Designing a minibinder against an S26 signal peptidase

This site on an S26 family signal peptidase from Gammaproteobacteria posed a problem of mixed chemistry. Its strands carried aliphatic and aromatic side chains among arginines, so a binder had to cover nonpolar surface while accommodating positive charge.

Target sequence: MPLRLFRVTGHSMCPYLNDGDYVVTRRCTADALREGDVIAVAHQRLGPIIKRIAAIQAGHTLQLAGDNSAASTASECIGAVPGASVLGRVVWRIRR

Starting minibinder, 85 residues: SEYPEIAARMARGVDKFSDPEDILSLYLMRLALADPDAREKILAEYIEKYGPPNPEAAERLKRFYRNDSNYDEYLTKVELDRVNQ

This is the structural model for those sequences.
Amino acid sequence: MPLRLFRVTGHSMCPYLNDGDYVVTRRCTADALREGDVIAVAHQRLGPIIKRIAAIQAGHTLQLAGDNSAASTASECIGAVPGASVLGRVVWRIRR
Amino acid sequence: SEYPEIAARMARGVDKFSDPEDILSLYLMRLALADPDAREKILAEYIEKYGPPNPEAAERLKRFYRNDSNYDEYLTKVELDRVNQ
Repeated sequence: MPLRLFRVTGHSMCPYLNDGDYVVTRRCTADALREGDVIAVAHQRLGPIIKRIAAIQAGHTLQLAGDNSAASTASECIGAVPGASVLGRVVWRIRR
Repeated sequence: SEYPEIAARMARGVDKFSDPEDILSLYLMRLALADPDAREKILAEYIEKYGPPNPEAAERLKRFYRNDSNYDEYLTKVELDRVNQ
């Protein structure tokens, strides 16, 4: 299925996404990702997370950040994320 | 359960999408989230707007008539925040 539905928990993407919001994501290839996209990703250590792409490096390696700096895991603690681990790009927000 | 409300909100946003696979995906999500007594209406709406489904789409839709839990895979919790563990 090209679309997936996720329930958002936590505050790291506030005010873009609030706790209890839902998102619809589209499955995409790593080369379709752009800086500023909001993505769901299967993080090796953190499990499923949703963050904004802050930078894209060689080989589609992603640097991620939350929109809410006070409530977000620092980019350094998230570490480099391969584009292949992206579950999808947010295409629709279903706000509560 | 909040699921029927989310299904209703999805109904209002389907027009944002034009790709037939995207539209089918959204209807499958609505069927999975809806109360069982609303499912016939959602399916009828799909057929009226987009015509009868092709055989592959028809088979995907039939699974939701047989088993209410077929769409649990679309309800994945995404944790946005791990502040101050």

All structures were predicted, and every statement about binding was inferred from them without measurement. Initially, binder helix 1 lay against target Y22, W92 and I94, while helix 2 covered the target's N-terminus. Each candidate was made from and compared with the reference, the best design so far. Mutations always name binder positions.

1. R9E/G13I/R82V replaced an arginine contacting target I94, R95 and R96, a glycine grazing target W92, and an unengaged arginine. Predicted affinity was about unchanged. E9 and I13 both reached target W92, but binder M10, F17 and L26 lost it, suggesting an even exchange.

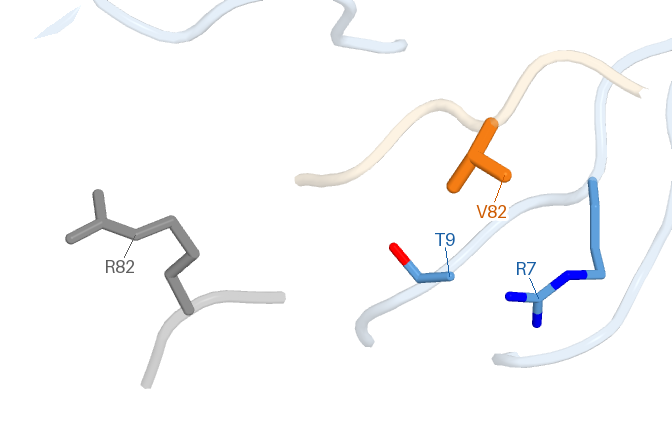
R82V near target R7 and T9, with the old side chain gray, the new one orange and target residues blue. Each close-up shows one of several predicted models, with close polar atoms joined by dashes; the text goes by what most predictions agree on, which may be fewer bonds.

2. K16R/Q85N altered a lysine grazing target W92 and a terminal glutamine without a steady partner. The predicted effect was neutral. R16 settled against target W92, perhaps offsetting packing lost by binder M10 and L26, while N85 stayed free.

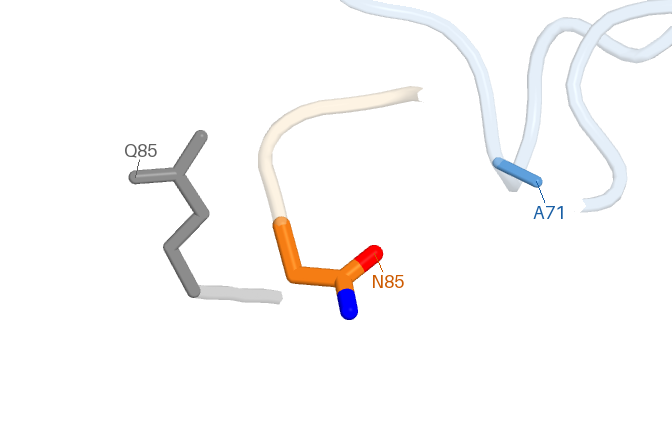
Q85N with target A71.

3. In R9K/F17H/V78S, the arginine had touched target I94, R95 and R96, the phenylalanine target V91 and W92, and the valine nothing consistently. Predicted affinity fell sharply. K9 lost target R96 and H17 lost target V91. A polar ring may have suited this greasy patch poorly.

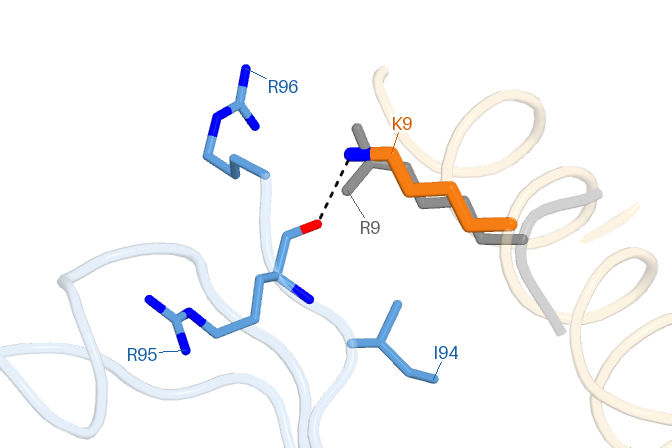
R9K with target I94, R95 and R96.

4. M10W/L28M changed the methionine against target W92 and I94 and the leucine against target M1. The candidate was predicted to bind far worse. It could not be placed reliably, so crowding by tryptophan remained a conjecture.

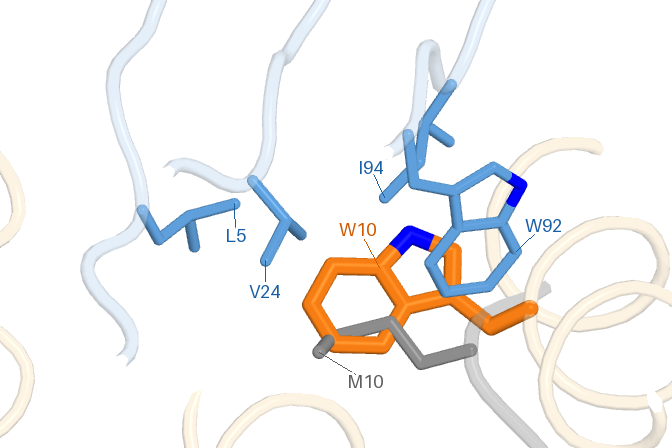
M10W with target L5, V24, W92 and I94.

5. E2R/Y3W replaced two residues touching target Y22, of which the glutamate also formed salt bridges with target R7 and R96. The predicted effect was strongly negative. W3 only brushed target Y22, and R2 sat near target R96, where repulsion was a likely cost.

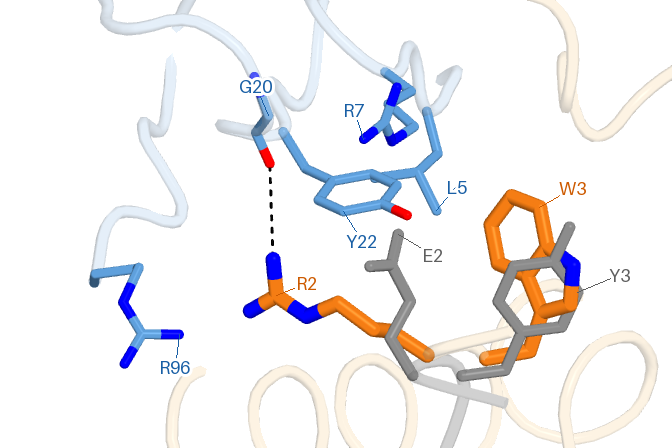
E2R/Y3W with target R7, Y22 and R96.

6. R9Q/L80M exchanged the arginine beside target I94, R95 and R96 and an unengaged leucine. Predicted affinity held level. Q9 kept its packing against target I94 and its hydrogen bond to the target R95 backbone, suggesting that charge was dispensable here. M80 found no partner.

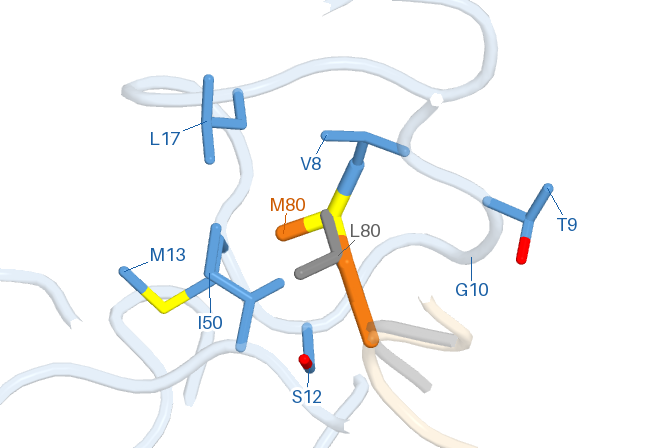
L80M with target V8, T9, M13 and I50.

7. M10F/F17L/L80F changed two residues covering target V91, W92 and I94, plus the free leucine. It was predicted to destabilize the complex greatly. No dependable arrangement emerged to explain why, though both aromatic replacements of binder M10 had now accompanied large losses.

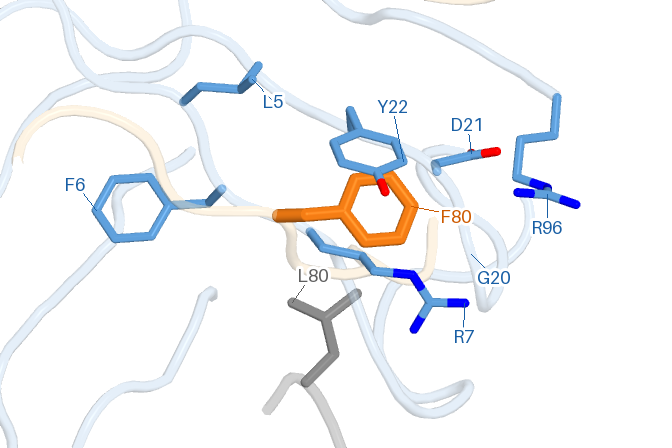
L80F overlaid on the earlier pose, with target F6, R7 and Y22.

8. V83L/Q85N altered two tail residues that lacked steady contacts. Predicted affinity rose, and this became the reference. L83 reached target L46, I49 and K51, while binder L33 and L75 gained packing. N85 remained free and had appeared in a neutral candidate, so leucine's longer reach was the likelier cause.

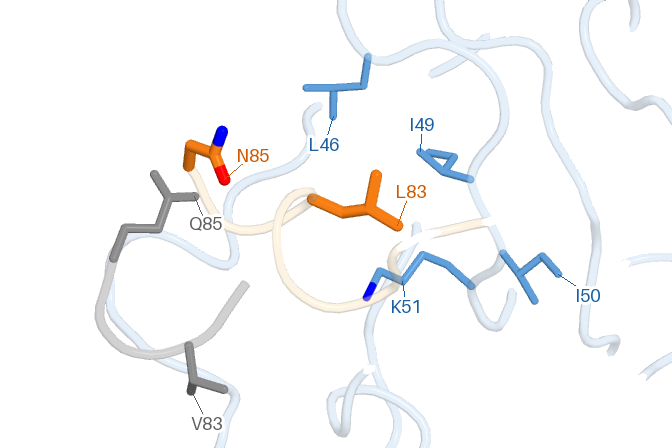
V83L/Q85N with target L46, I49, I50 and K51.

9. L24M/S25R/L80I replaced a free leucine, a serine against target M1 and L3, and a leucine now packed and hydrogen-bonded around target T9. The candidate was predicted to bind worse. In a shifted pose, M24 stayed free, R25 skimmed target P2 and L3, and I80 moved to target L5. Arginine may have been too large for the serine's place.

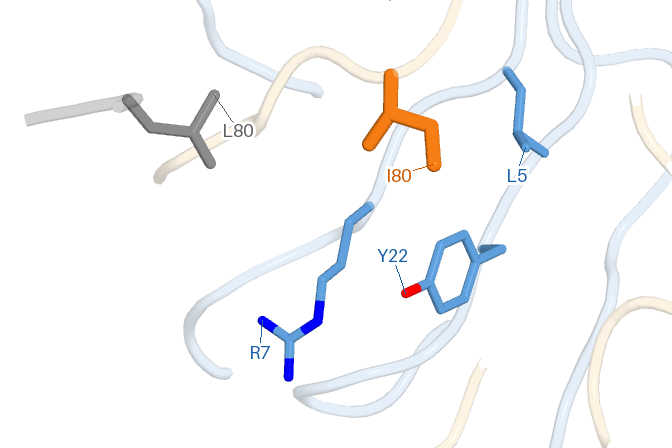
L80I with target L5, R7 and Y22.

10. F17W/R82L enlarged the ring against target L3, V91 and W92 and replaced an arginine hydrogen-bonded to the target L46 backbone. Predicted affinity fell steeply. The binder shifted, W17 lost target L3, and L82 met target R7. The larger ring possibly fitted less well.

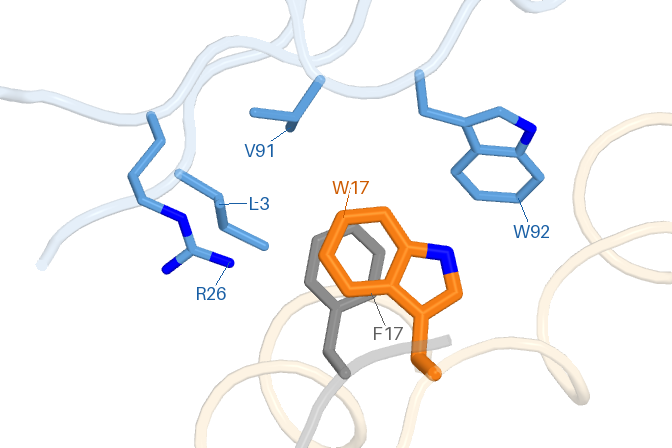
F17W with target L3, R26, V91 and W92.

11. L24F/E79D/R82E changed the free leucine and residues hydrogen-bonded to target T9 and L46, respectively. The predicted effect was negative. F24 gained target M1, but D79 and E82 kept neither hydrogen bond, which probably outweighed that gain.

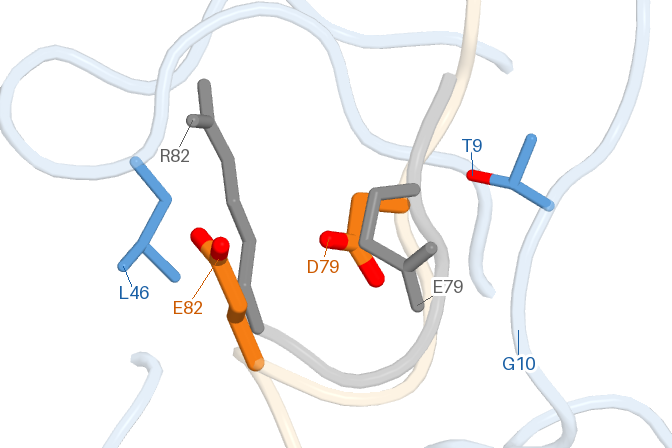
E79D/R82E with target T9, G10 and L46.

12. K16Y/L28I replaced residues resting on target W92 and M1, respectively. The pair was expected to reduce affinity. I28 kept its partner while Y16 had none, suggesting that a flexible cationic chain suited the target's tryptophan better.

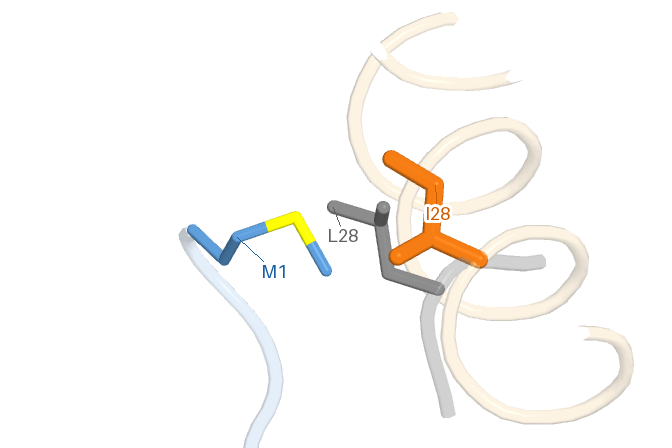
L28I with target M1.

13. L28W/N85M altered the leucine on target M1 and the free terminal asparagine. It was predicted to destabilize the complex. W28 retained target M1 and M85 reached target T9, but the pose moved and binder L75 left target L5, F6 and R7, a plausible cost.

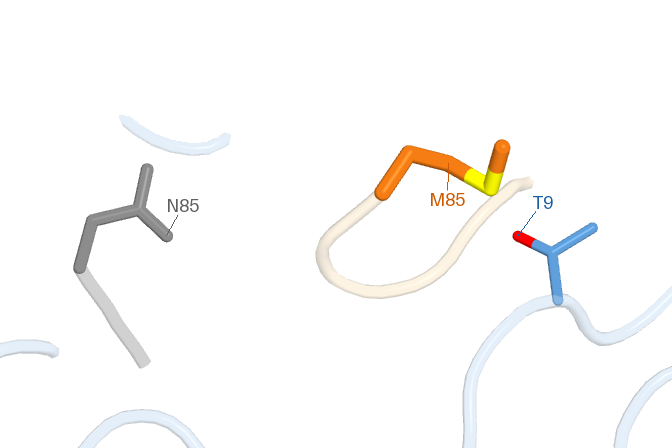
N85M with target T9.

14. In K16V/L24N/L26V, the lysine had touched target W92, the first leucine nothing steadily, and the second target L3 and W92. The candidate was predicted to bind much worse. Its placement was uncertain, leaving lost packing by the shorter valines as only a possibility.

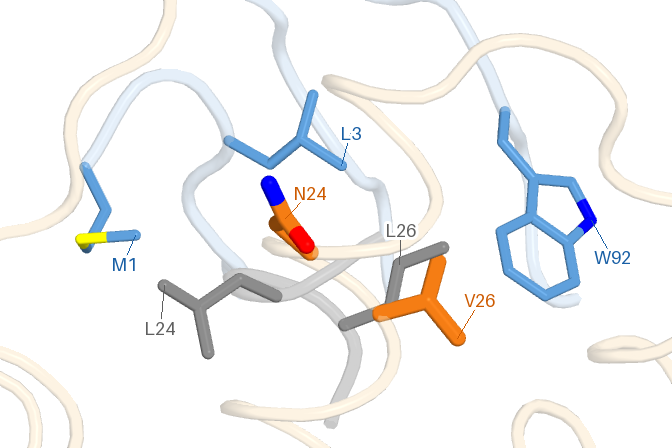
L26V/L24N overlaid on the earlier pose, with target M1, L3 and W92.

15. K16R/D22E/P53R changed the lysine on target W92, an aspartate touching target L3 and paired with target R26, and a noncontacting proline. The predicted effect was positive, making this the reference. R16 and E22 kept those partners, E22 added target P2, and R53 stayed free. The pose shifted, bringing binder D81 to target R4 and F6. Longer side chains of unchanged charge may have helped, though none was tested alone.

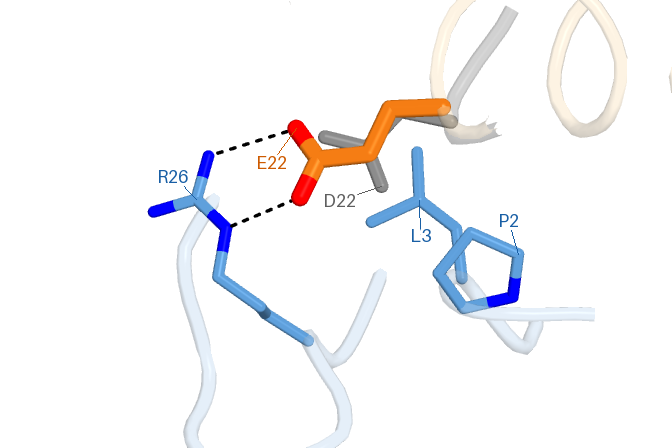
D22E with target P2, L3 and R26.

16. L83A/N85L replaced a leucine now nestled among target F6, A40 and P48 to I50, and an asparagine hydrogen-bonded around target S12 and A71. Predicted affinity scarcely moved. L85 made only glancing contacts, but A83 retained target I49 and I50 and backbone bonds to target R7 and T9. The tail's main chain apparently did much of the work.

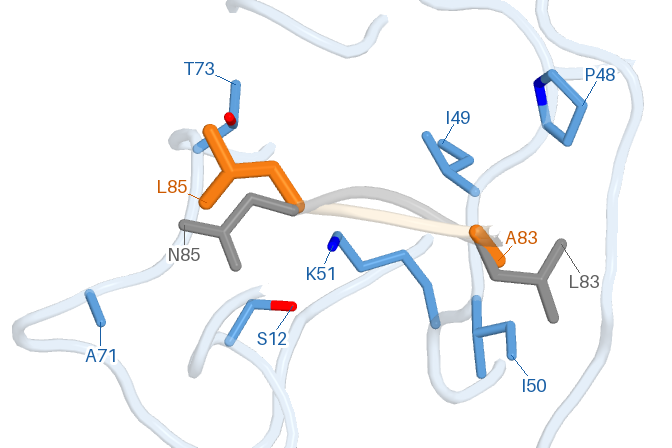
L83A/N85L with target S12, I49, I50 and A71.

17. E2P/M10I replaced the glutamate paired with target R7 and R96 and the methionine on target L5, W92 and I94. It was expected to enhance affinity and became the reference. P2 merely brushed target Y22, I10 held target W92 and I94, and helix 2 gained contacts with target L3, L5 and V24. Compact isoleucine may have let the helices settle, although proline could also have contributed.

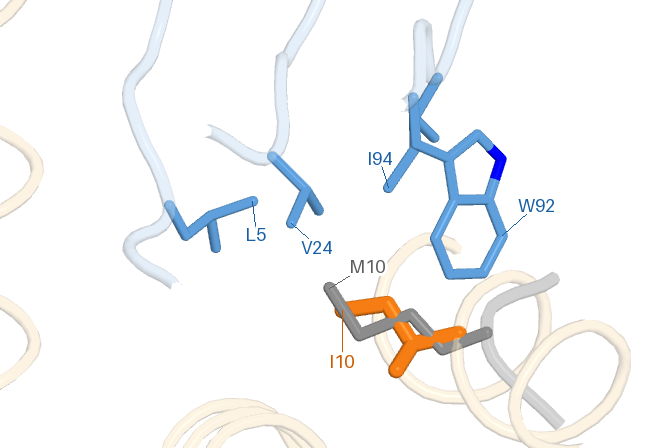
M10I with target L5, V24, W92 and I94.

18. F17M/S25L changed the ring on target L3 and W92 and a serine that touched target M1 and hydrogen-bonded to the target L3 backbone. Predicted affinity fell markedly. M17 kept only target W92, and L25 only packing against target L3. Losing either the ring or the hydroxyl could have been responsible.

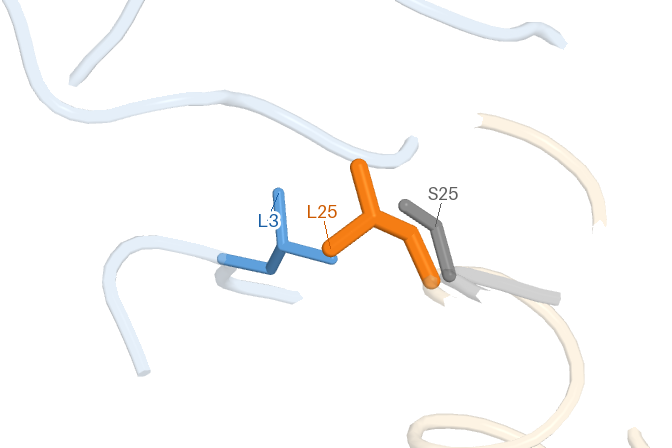
S25L with target L3.

19. E21D/E22R altered two glutamates on target P2, the second also touching target L3 and paired with target R26. The predicted effect was strongly negative. Packing persisted, but R22 faced target R26 and binder S25 lost its hydrogen bond. Charge repulsion was the likely cause.

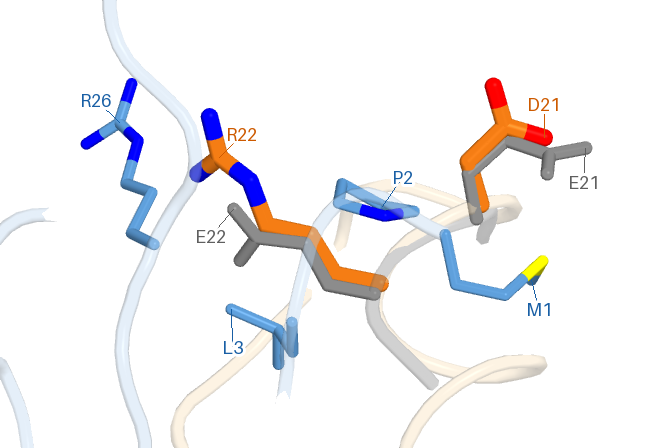
E21D/E22R with target M1, P2, L3 and R26.

Candidate 17 was the best overall and was predicted to bind far better than the start, with a confidently modelled interface. It carried E2P/M10I/K16R/D22E/P53R/V83L/Q85N.

Final sequence: SPYPEIAARIARGVDRFSDPEEILSLYLMRLALADPDAREKILAEYIEKYGPRNPEAAERLKRFYRNDSNYDEYLTKVELDRLNN

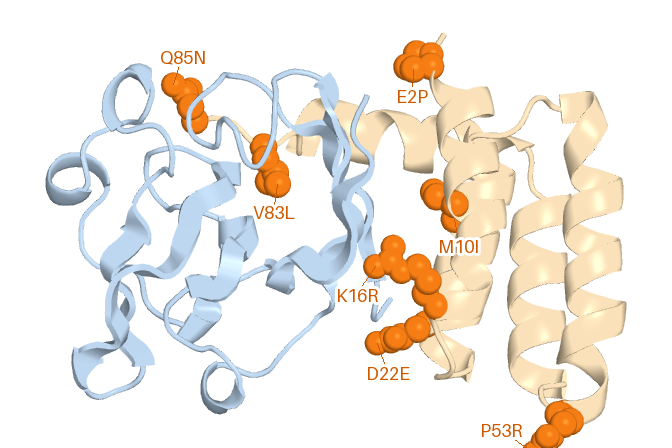
The final complex, with the target pale blue, the binder pale orange and side chains differing from the start as orange spheres.

Because mutations came in groups, the preferences of single positions remained inferences. The predictions favored nonpolar cover for target Y22, W92 and I94, supplied by binder I6, I10 and F17, with arginine or lysine at binder position 16. Every candidate that replaced F17 or put an aromatic residue at position 10 had much lower predicted affinity.

Along the target's N-terminus, they favored a small polar binder S25 amid aliphatic L26, L28, M29 and L33, plus an acid at binder position 22 facing target R26. Binder E79 and D81 paired with target R7 and R4, and tail positions 83 to 85 made backbone hydrogen bonds, with some freedom of side chain at 83 and 85. The acid at binder position 2 was dispensable, but the predictions favored keeping positive charge away from positions 2 and 22, and bulk away from position 25.